# Side-chain changes in a minibinder against a DUF2202 protein

Target, a DUF2202 domain-containing protein from Bacteroidota: MKTISISNIILATILSTFSLASCEAKSSDLMPDTELIDAENMSMADQSLIGLTANQIVPGNVTETDIEHLLYMLEEEKLAHDVYIYFNEKYNRRVFQNISKSETVHQKAVMYLINLFDVEAPEAKPFGEFHHPELQALYTKLITEAETLEDALKVGALIEEVDIMDLKKGFSETQNENIKRVFSNLLRASGFHLKAFVRNLNVRGIDYQPQILSQEEFNAILGK

Starting binder, 64 residues in three helices: MFSEEDFEAYQPIIDRLEEEGEHRRAYAAEERVLRMRTGVYAKRGDDERARKYARELAEHEARR

Predicted structure:
Amino acid sequence: MKTISISNIILATILSTFSLASCEAKSSDLMPDTELIDAENMSMADQSLIGLTANQIVPGNVTETDIEHLLYMLEEEKLAHDVYIYFNEKYNRRVFQNISKSETVHQKAVMYLINLFDVEAPEAKPFGEFHHPELQALYTKLITEAETLEDALKVGALIEEVDIMDLKKGFSETQNENIKRVFSNLLRASGFHLKAFVRNLNVRGIDYQPQILSQEEFNAILGK
Amino acid sequence: MFSEEDFEAYQPIIDRLEEEGEHRRAYAAEERVLRMRTGVYAKRGDDERARKYARELAEHEARR
Repeated sequence: MKTISISNIILATILSTFSLASCEAKSSDLMPDTELIDAENMSMADQSLIGLTANQIVPGNVTETDIEHLLYMLEEEKLAHDVYIYFNEKYNRRVFQNISKSETVHQKAVMYLINLFDVEAPEAKPFGEFHHPELQALYTKLITEAETLEDALKVGALIEEVDIMDLKKGFSETQNENIKRVFSNLLRASGFHLKAFVRNLNVRGIDYQPQILSQEEFNAILGK
Repeated sequence: MFSEEDFEAYQPIIDRLEEEGEHRRAYAAEERVLRMRTGVYAKRGDDERARKYARELAEHEARR
């Protein structure tokens, strides 16, 4: 059961990630509709992993560096979630509401890997609290310094740039194919999130310039 | 959005992690700050600082 149940649980988590990425591309301007979580799209994401076949999903070796990336990314996705919830409460904007739901799915995707490798993770902290003090400091900075909706949208874009940078680092430092696959999916989703924030800023007459990503990478994400 | 003061504020956090024996986390945090500094100053056209922190990042990675 559990070997086949792993596929069932994993399918649900991974497919939600893909569903959110797909919806995000369509909703970048308006975020108009639908639940960003979709069990069928989670199945599609897991079938991308199943290029290996369901009975051949092997956890693989995980290093201490891999584990550090997983635990950090789990809380970095929570940071994005908590910031976007905070801004949605303050500004009531669909971009924050929809992307915060996506960040819940991203946390589940990272938890999938944590469980796959039998990594012990501490219990999630309450809203706005983090085990990583550097993430706690970042959260406090970001919610404190944003004084307008435009500031909050810029914070959203910045968070996605940092997330992309950290996901790329984790991707480059791992030899584990499961981590590579999940981080690649999260990278694509974060690219859509970045595009959504930039488009929301453009509608307000603001030309967002990348703060972390190279101009070349930023342009590629935006389809420029 | 990141000032040099913001980056400097990470140093006490990194130092605390080292004092507590969290060497892997301190290493990762320092590397991340160096990467962010490098990127931020490159984007601002401050080539001198960008090269400084890129060099420090390379030295940091060599100590791994």

The site on the target combined an acidic stretch (E64, E68), a hydrophobic patch (L138, V155, L158) beside K141, a helical face carrying M165, D166, K169 and E173, and a loop around P210. Structures and binding outcomes alike came from computed models of the complex, and none was measured. Each step modified the working design, meaning the best one up to that point.

## Along helix 2

Step 1 combined R24E, V40H and K43R. Binder R24 had formed a salt bridge with target E64, V40 had grazed target Q211 and I212, and K43 had rested against P210 while hydrogen bonding to Q215. The variant was expected to be a weaker binder and was dropped.

Binder E24 reached target T65 and E68 but put a negative charge near E64. H40 made no lasting contact, and R43 hydrogen bonded to the P210 backbone in place of Q215. Charge repulsion was a plausible cause, though the three mutations could not be separated.

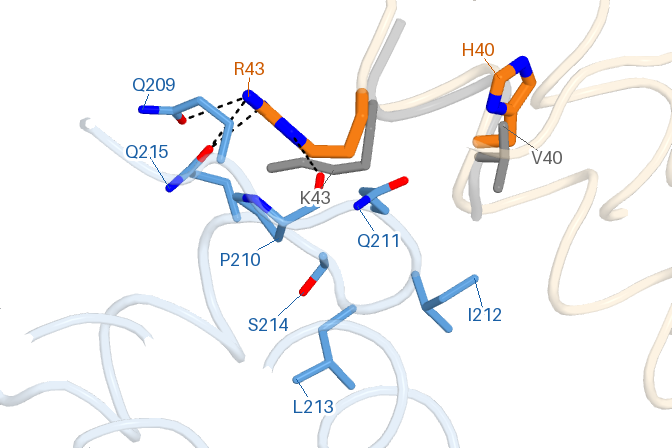
K43R and V40H beside target P210, Q211, I212 and Q215, with old side chains gray, new ones orange and target residues blue. Only one of the repeated predictions is pictured each time, with dashes for its possible hydrogen bonds; the description keeps to bonds found in a majority of the models.

## The N-terminus and target K141

Step 2 was D6V. Binder D6, in helix 1, lay against target K141 and formed a salt bridge with it, despite the like charge of nearby E145. With valine, the design was expected to be a much weaker binder. It could not be placed reliably on the target, so the reason was an inference: pairing with K141 probably mattered more than relieving repulsion from E145.

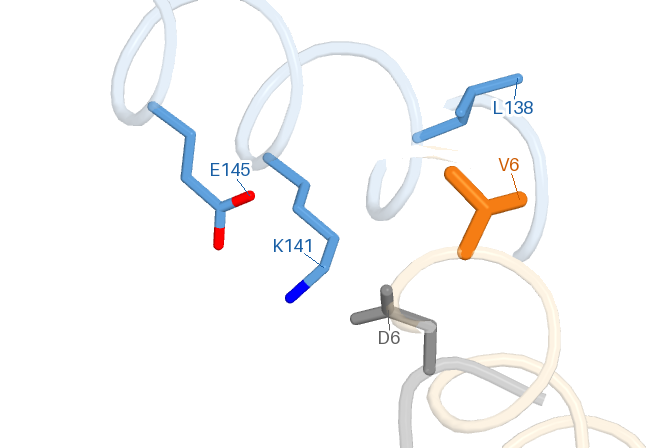
D6V with target L138, K141 and E145.

Step 3 tried F2N in the binder's N-terminal loop, where the phenyl ring nestled against target L138, L158 and K141. The prediction was for a much weaker binder. No dependable complex emerged, and a small polar amide was presumably a poor cover for two leucines.

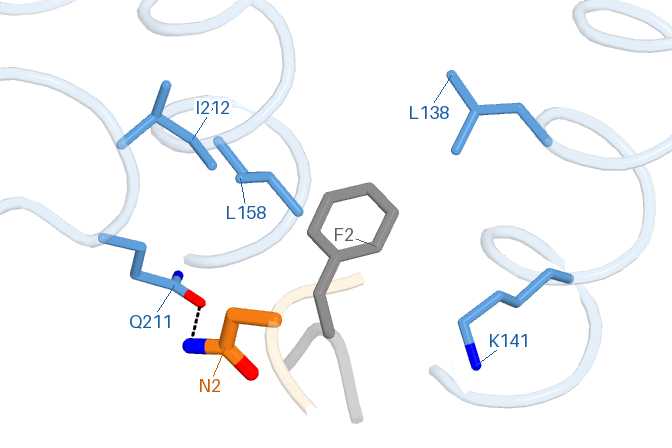
F2N near target L138, K141 and L158.

In step 4, F2W put a larger aromatic against those same three target residues. This too was expected to be a much weaker binder. Tryptophan kept all three contacts, and elsewhere binder R24 and K43 gained hydrogen bonds to target T65 and the L213 backbone. The contacts did not explain the loss, although the bulkier ring may have fitted the patch less well.

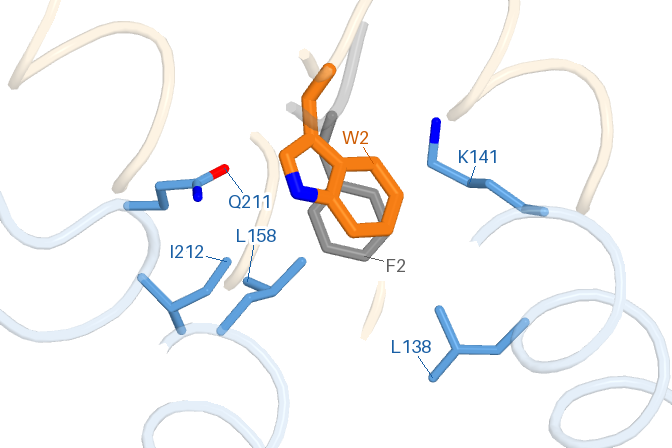
F2W alongside target L138, K141 and L158.

Step 5, F2E, replaced the ring lying on the target's leucines and K141 with an acid. A much weaker binder was expected, and the model found no trustworthy placement. Glutamate could in principle have paired with K141, but burying its charge against leucines probably cost too much.

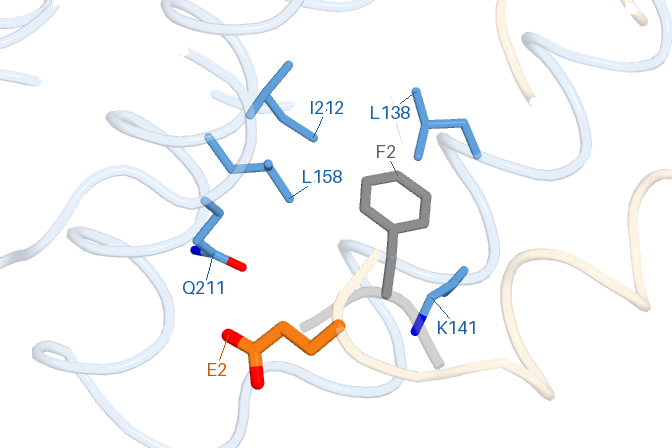
F2E with target L138, K141 and L158.

Step 6 grouped F2W with R24F and R64Q. Besides the F2 contacts, it involved two salt bridges, from binder R24 to target E64 and from binder R64 to target E173. The trio was expected to be a much weaker binder. Its position on the target was uncertain, and since F2W had already fared badly alone, the cost of removing either arginine remained unknown.

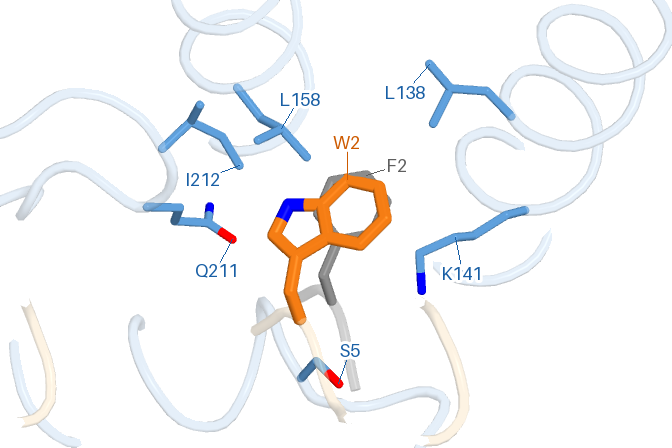
F2W, one of this step's three mutations, near target L138, K141 and L158.

## The charged middle of helix 2

Step 7 reversed a charge with E31K. Binder E31 had a salt bridge to target K169 and sat close to the like-charged E173. The lysine version was expected to be a weaker binder.

K31 swapped partners, bridging to E173 while lying against K169, and binder E61 ended up near E173 as well. With binder R35 already beside K169, another positive charge may have been too much for this spot.

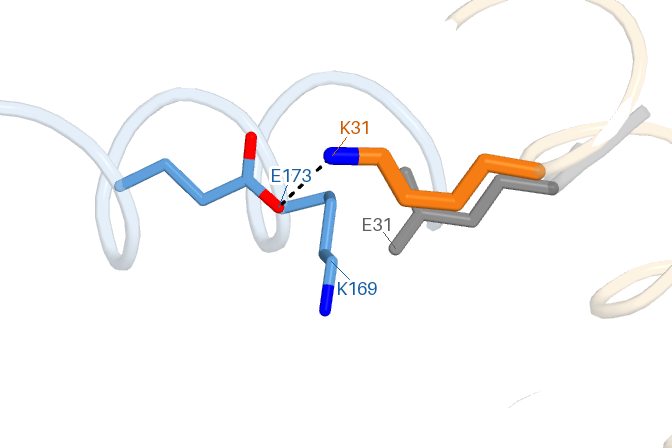
E31K with target K169 and E173.

Step 8 made the conservative mutation R32K. The binder's arginine leaned on target Y72 and formed a salt bridge with D166. The models pointed to a weaker binder.

Lysine retained that bridge, hydrogen bonded to Y72 and touched M165, so the contacts offered no obvious explanation. Arginine's broad, flat guanidinium group may have suited the tyrosine ring and neighboring acids better than a compact amine.

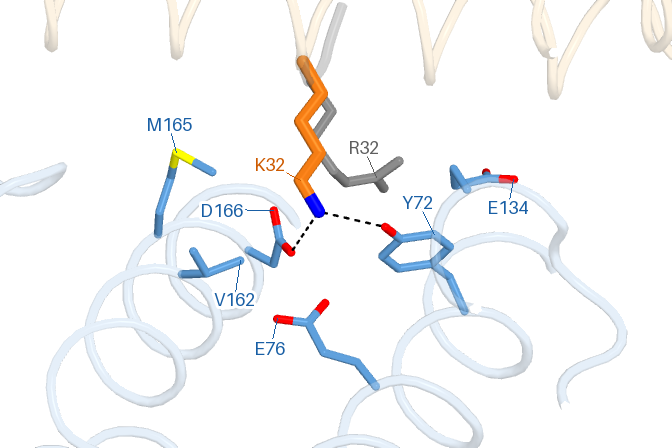
R32K among target Y72, M165 and D166.

## The two ends of the chain

Step 9 brought together M1L, F2M and R64E. Binder M1 had touched target V155 and L158, with backbone hydrogen bonds to K141 and Q211. F2 had covered L138, K141 and L158, and R64 had paired with E173. The combination was expected to be a much weaker binder.

L1 preserved the backbone bonds and added contact with target K154. However, M2 no longer reached L138, and the binder's new E64 had no stable partner. Either loss could have contributed, and M1L could not be judged separately.

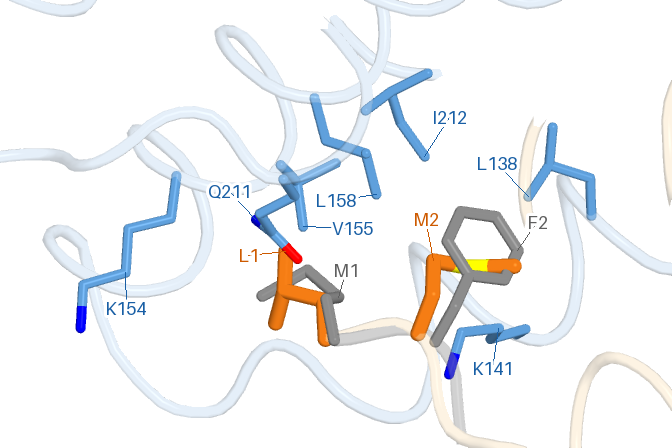
M1L and F2M with target L138, K141, V155, L158 and Q211.

## Helix 1 and its surroundings

Step 10 was Y10K, at a binder tyrosine that rested against target E134. The result was expected to be a weaker binder. Although lysine looked like a natural partner for glutamate, it only brushed E134 and formed no salt bridge. The broad surface of a ring seemed more useful here than a complementary charge.

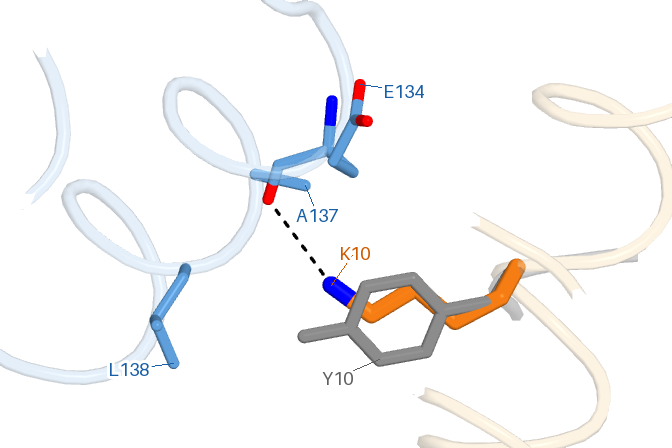
Y10K near target E134, A137 and L138.

Step 11 combined Y10F, E18R and E30R. Of the three original binder residues, only Y10 had a persistent target contact, with E134. This variant was expected to be a stronger binder, and it became the working design with all three mutations.

F10 stayed against E134, suggesting that the hydroxyl was dispensable, while neither new arginine engaged the target. Elsewhere, binder R24 gained contact with target E68, and R32 formed a salt bridge with it. Replacing two acids with two bases may have suited the acidic parts of the site at long range, but no single mutation could be credited.

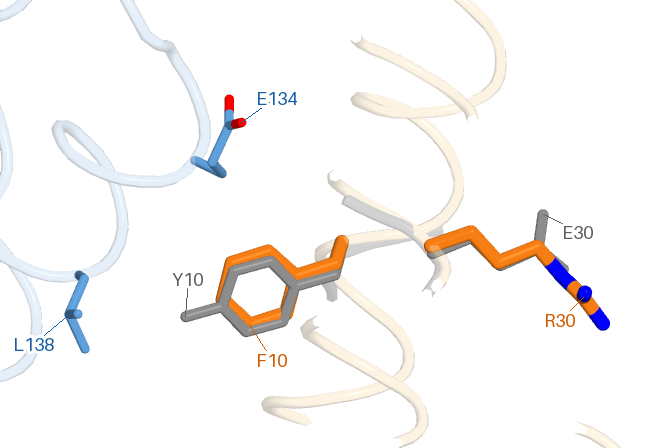
Y10F and E30R, with target E134 and L138.

Step 12 introduced D6Y into the new working design, where the aspartate still paired with target K141. Tyrosine was expected to give a much weaker binder, and no reliable bound arrangement was found. Both a small and a large neutral replacement had now fared badly, which suggested that the short acidic side chain itself mattered.

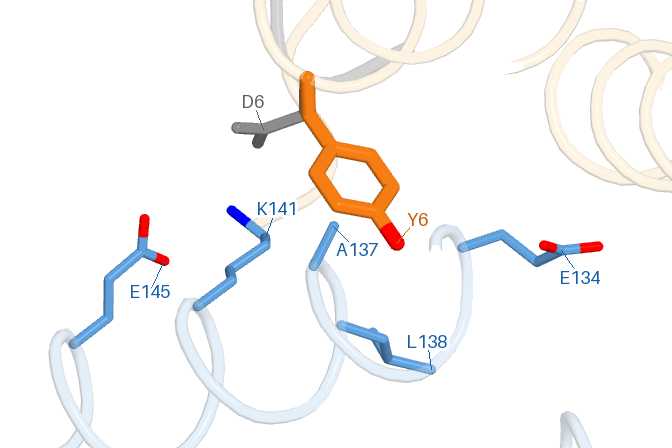
D6Y near target L138, K141 and E145.

## Helices 2 and 3

Step 13 tested R32F. By then binder R32 bridged to both target E68 and D166 while resting on Y72. The expectation was a much weaker binder.

Phenylalanine settled against target V162 and M165, giving up both salt bridges and Y72. Binder R24, A28 and M36 also lost close contact with target E64, E68 and M165, respectively, although R24 gained a bridge to E68. The new hydrophobic contacts apparently could not replace what arginine had provided.

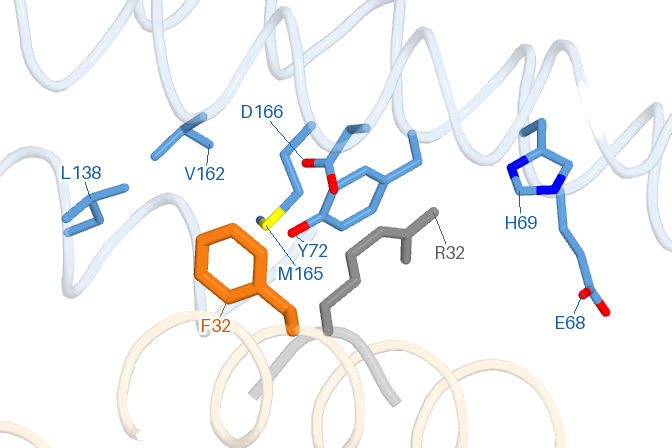
R32F among target E68, Y72, V162, M165 and D166.

Step 14 was H60V, at a position in binder helix 3 with no consistent target contact. It was expected to make a stronger binder and was carried into the working design.

Valine did not engage the target either. Binder L17 gained contact with target P133, and R32 gained a hydrogen bond to H69 but lost its bridge to D166. Contacts from binder M36 to target M165 and from binder R64 to target T65 also disappeared. These mixed changes did not explain the gain, which may have come indirectly from how the binder's helices sat together.

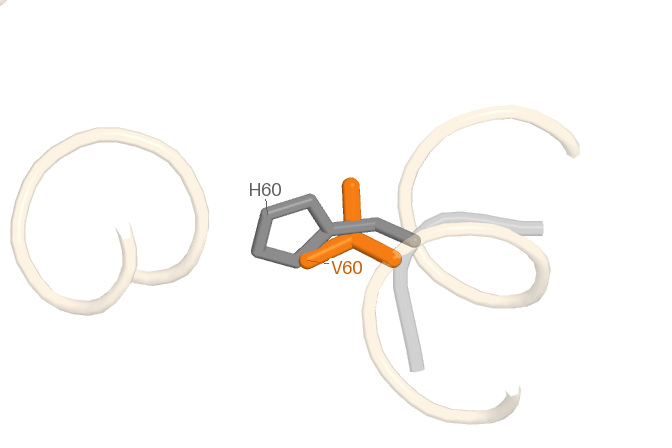
H60V, with no target residue close enough to be drawn.

Step 15 applied F10Y, R24E and R64Y. Binder F10 lay against target E134, R24 against E64 and E68, and R64 bridged to E173 near K169. The variant was expected to be a much weaker binder and was set aside.

Y10 kept the E134 contact, but E24 again placed an acid beside target E64, despite hydrogen bonding to T65, and Y64 found no partner. Binder R32 regained target D166, while L17 lost P133. Repulsion and the missing E173 bridge were plausible causes, though neither was isolated.

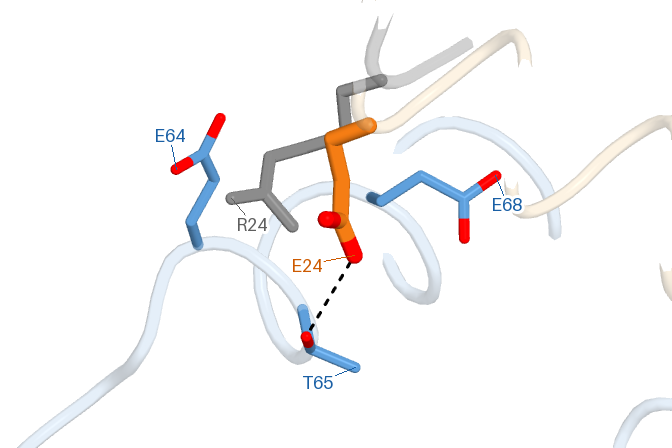
R24E with target E64, T65 and E68.

## The resulting design

The best design was the one from step 14, carrying Y10F, E18R, E30R and H60V. It was expected to be a much stronger binder than the starting sequence, and its interface was modeled with confidence.

Final sequence: MFSEEDFEAFQPIIDRLREEGEHRRAYAARERVLRMRTGVYAKRGDDERARKYARELAEVEARR

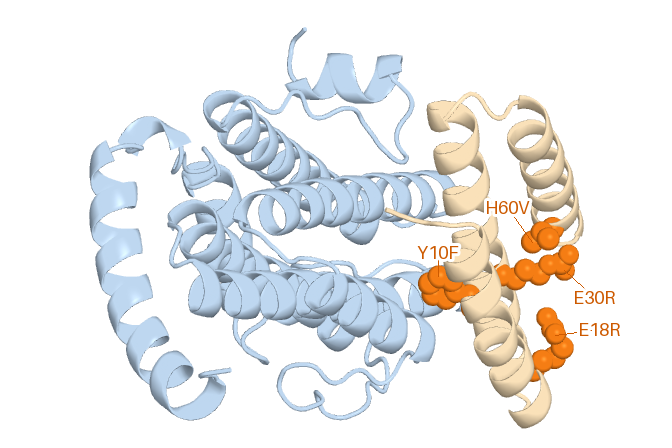
The whole final complex, with the target pale blue, the binder pale orange and side chains that differ from the start as orange spheres.

## What this target wanted

The predictions favored phenylalanine at binder position 2, against target L138, K141 and L158, and aspartate at position 6, paired with K141. They also favored an aromatic ring at 10 against target E134, an acid at 31 facing K169, and arginine at 32 beside E68 and Y72. Binder R24 near target E64 and binder R64 near target E173 looked worth keeping, though both were only changed alongside other residues.

The changes to avoid were polar, charged or bulkier residues at binder position 2, neutral ones at 6, lysine at 10, 31 or 32, phenylalanine at 32, and probably an acid at 24. The predicted gains came from retaining the main contact residues, keeping a ring at 10, and otherwise changing positions that made no lasting contact with the target.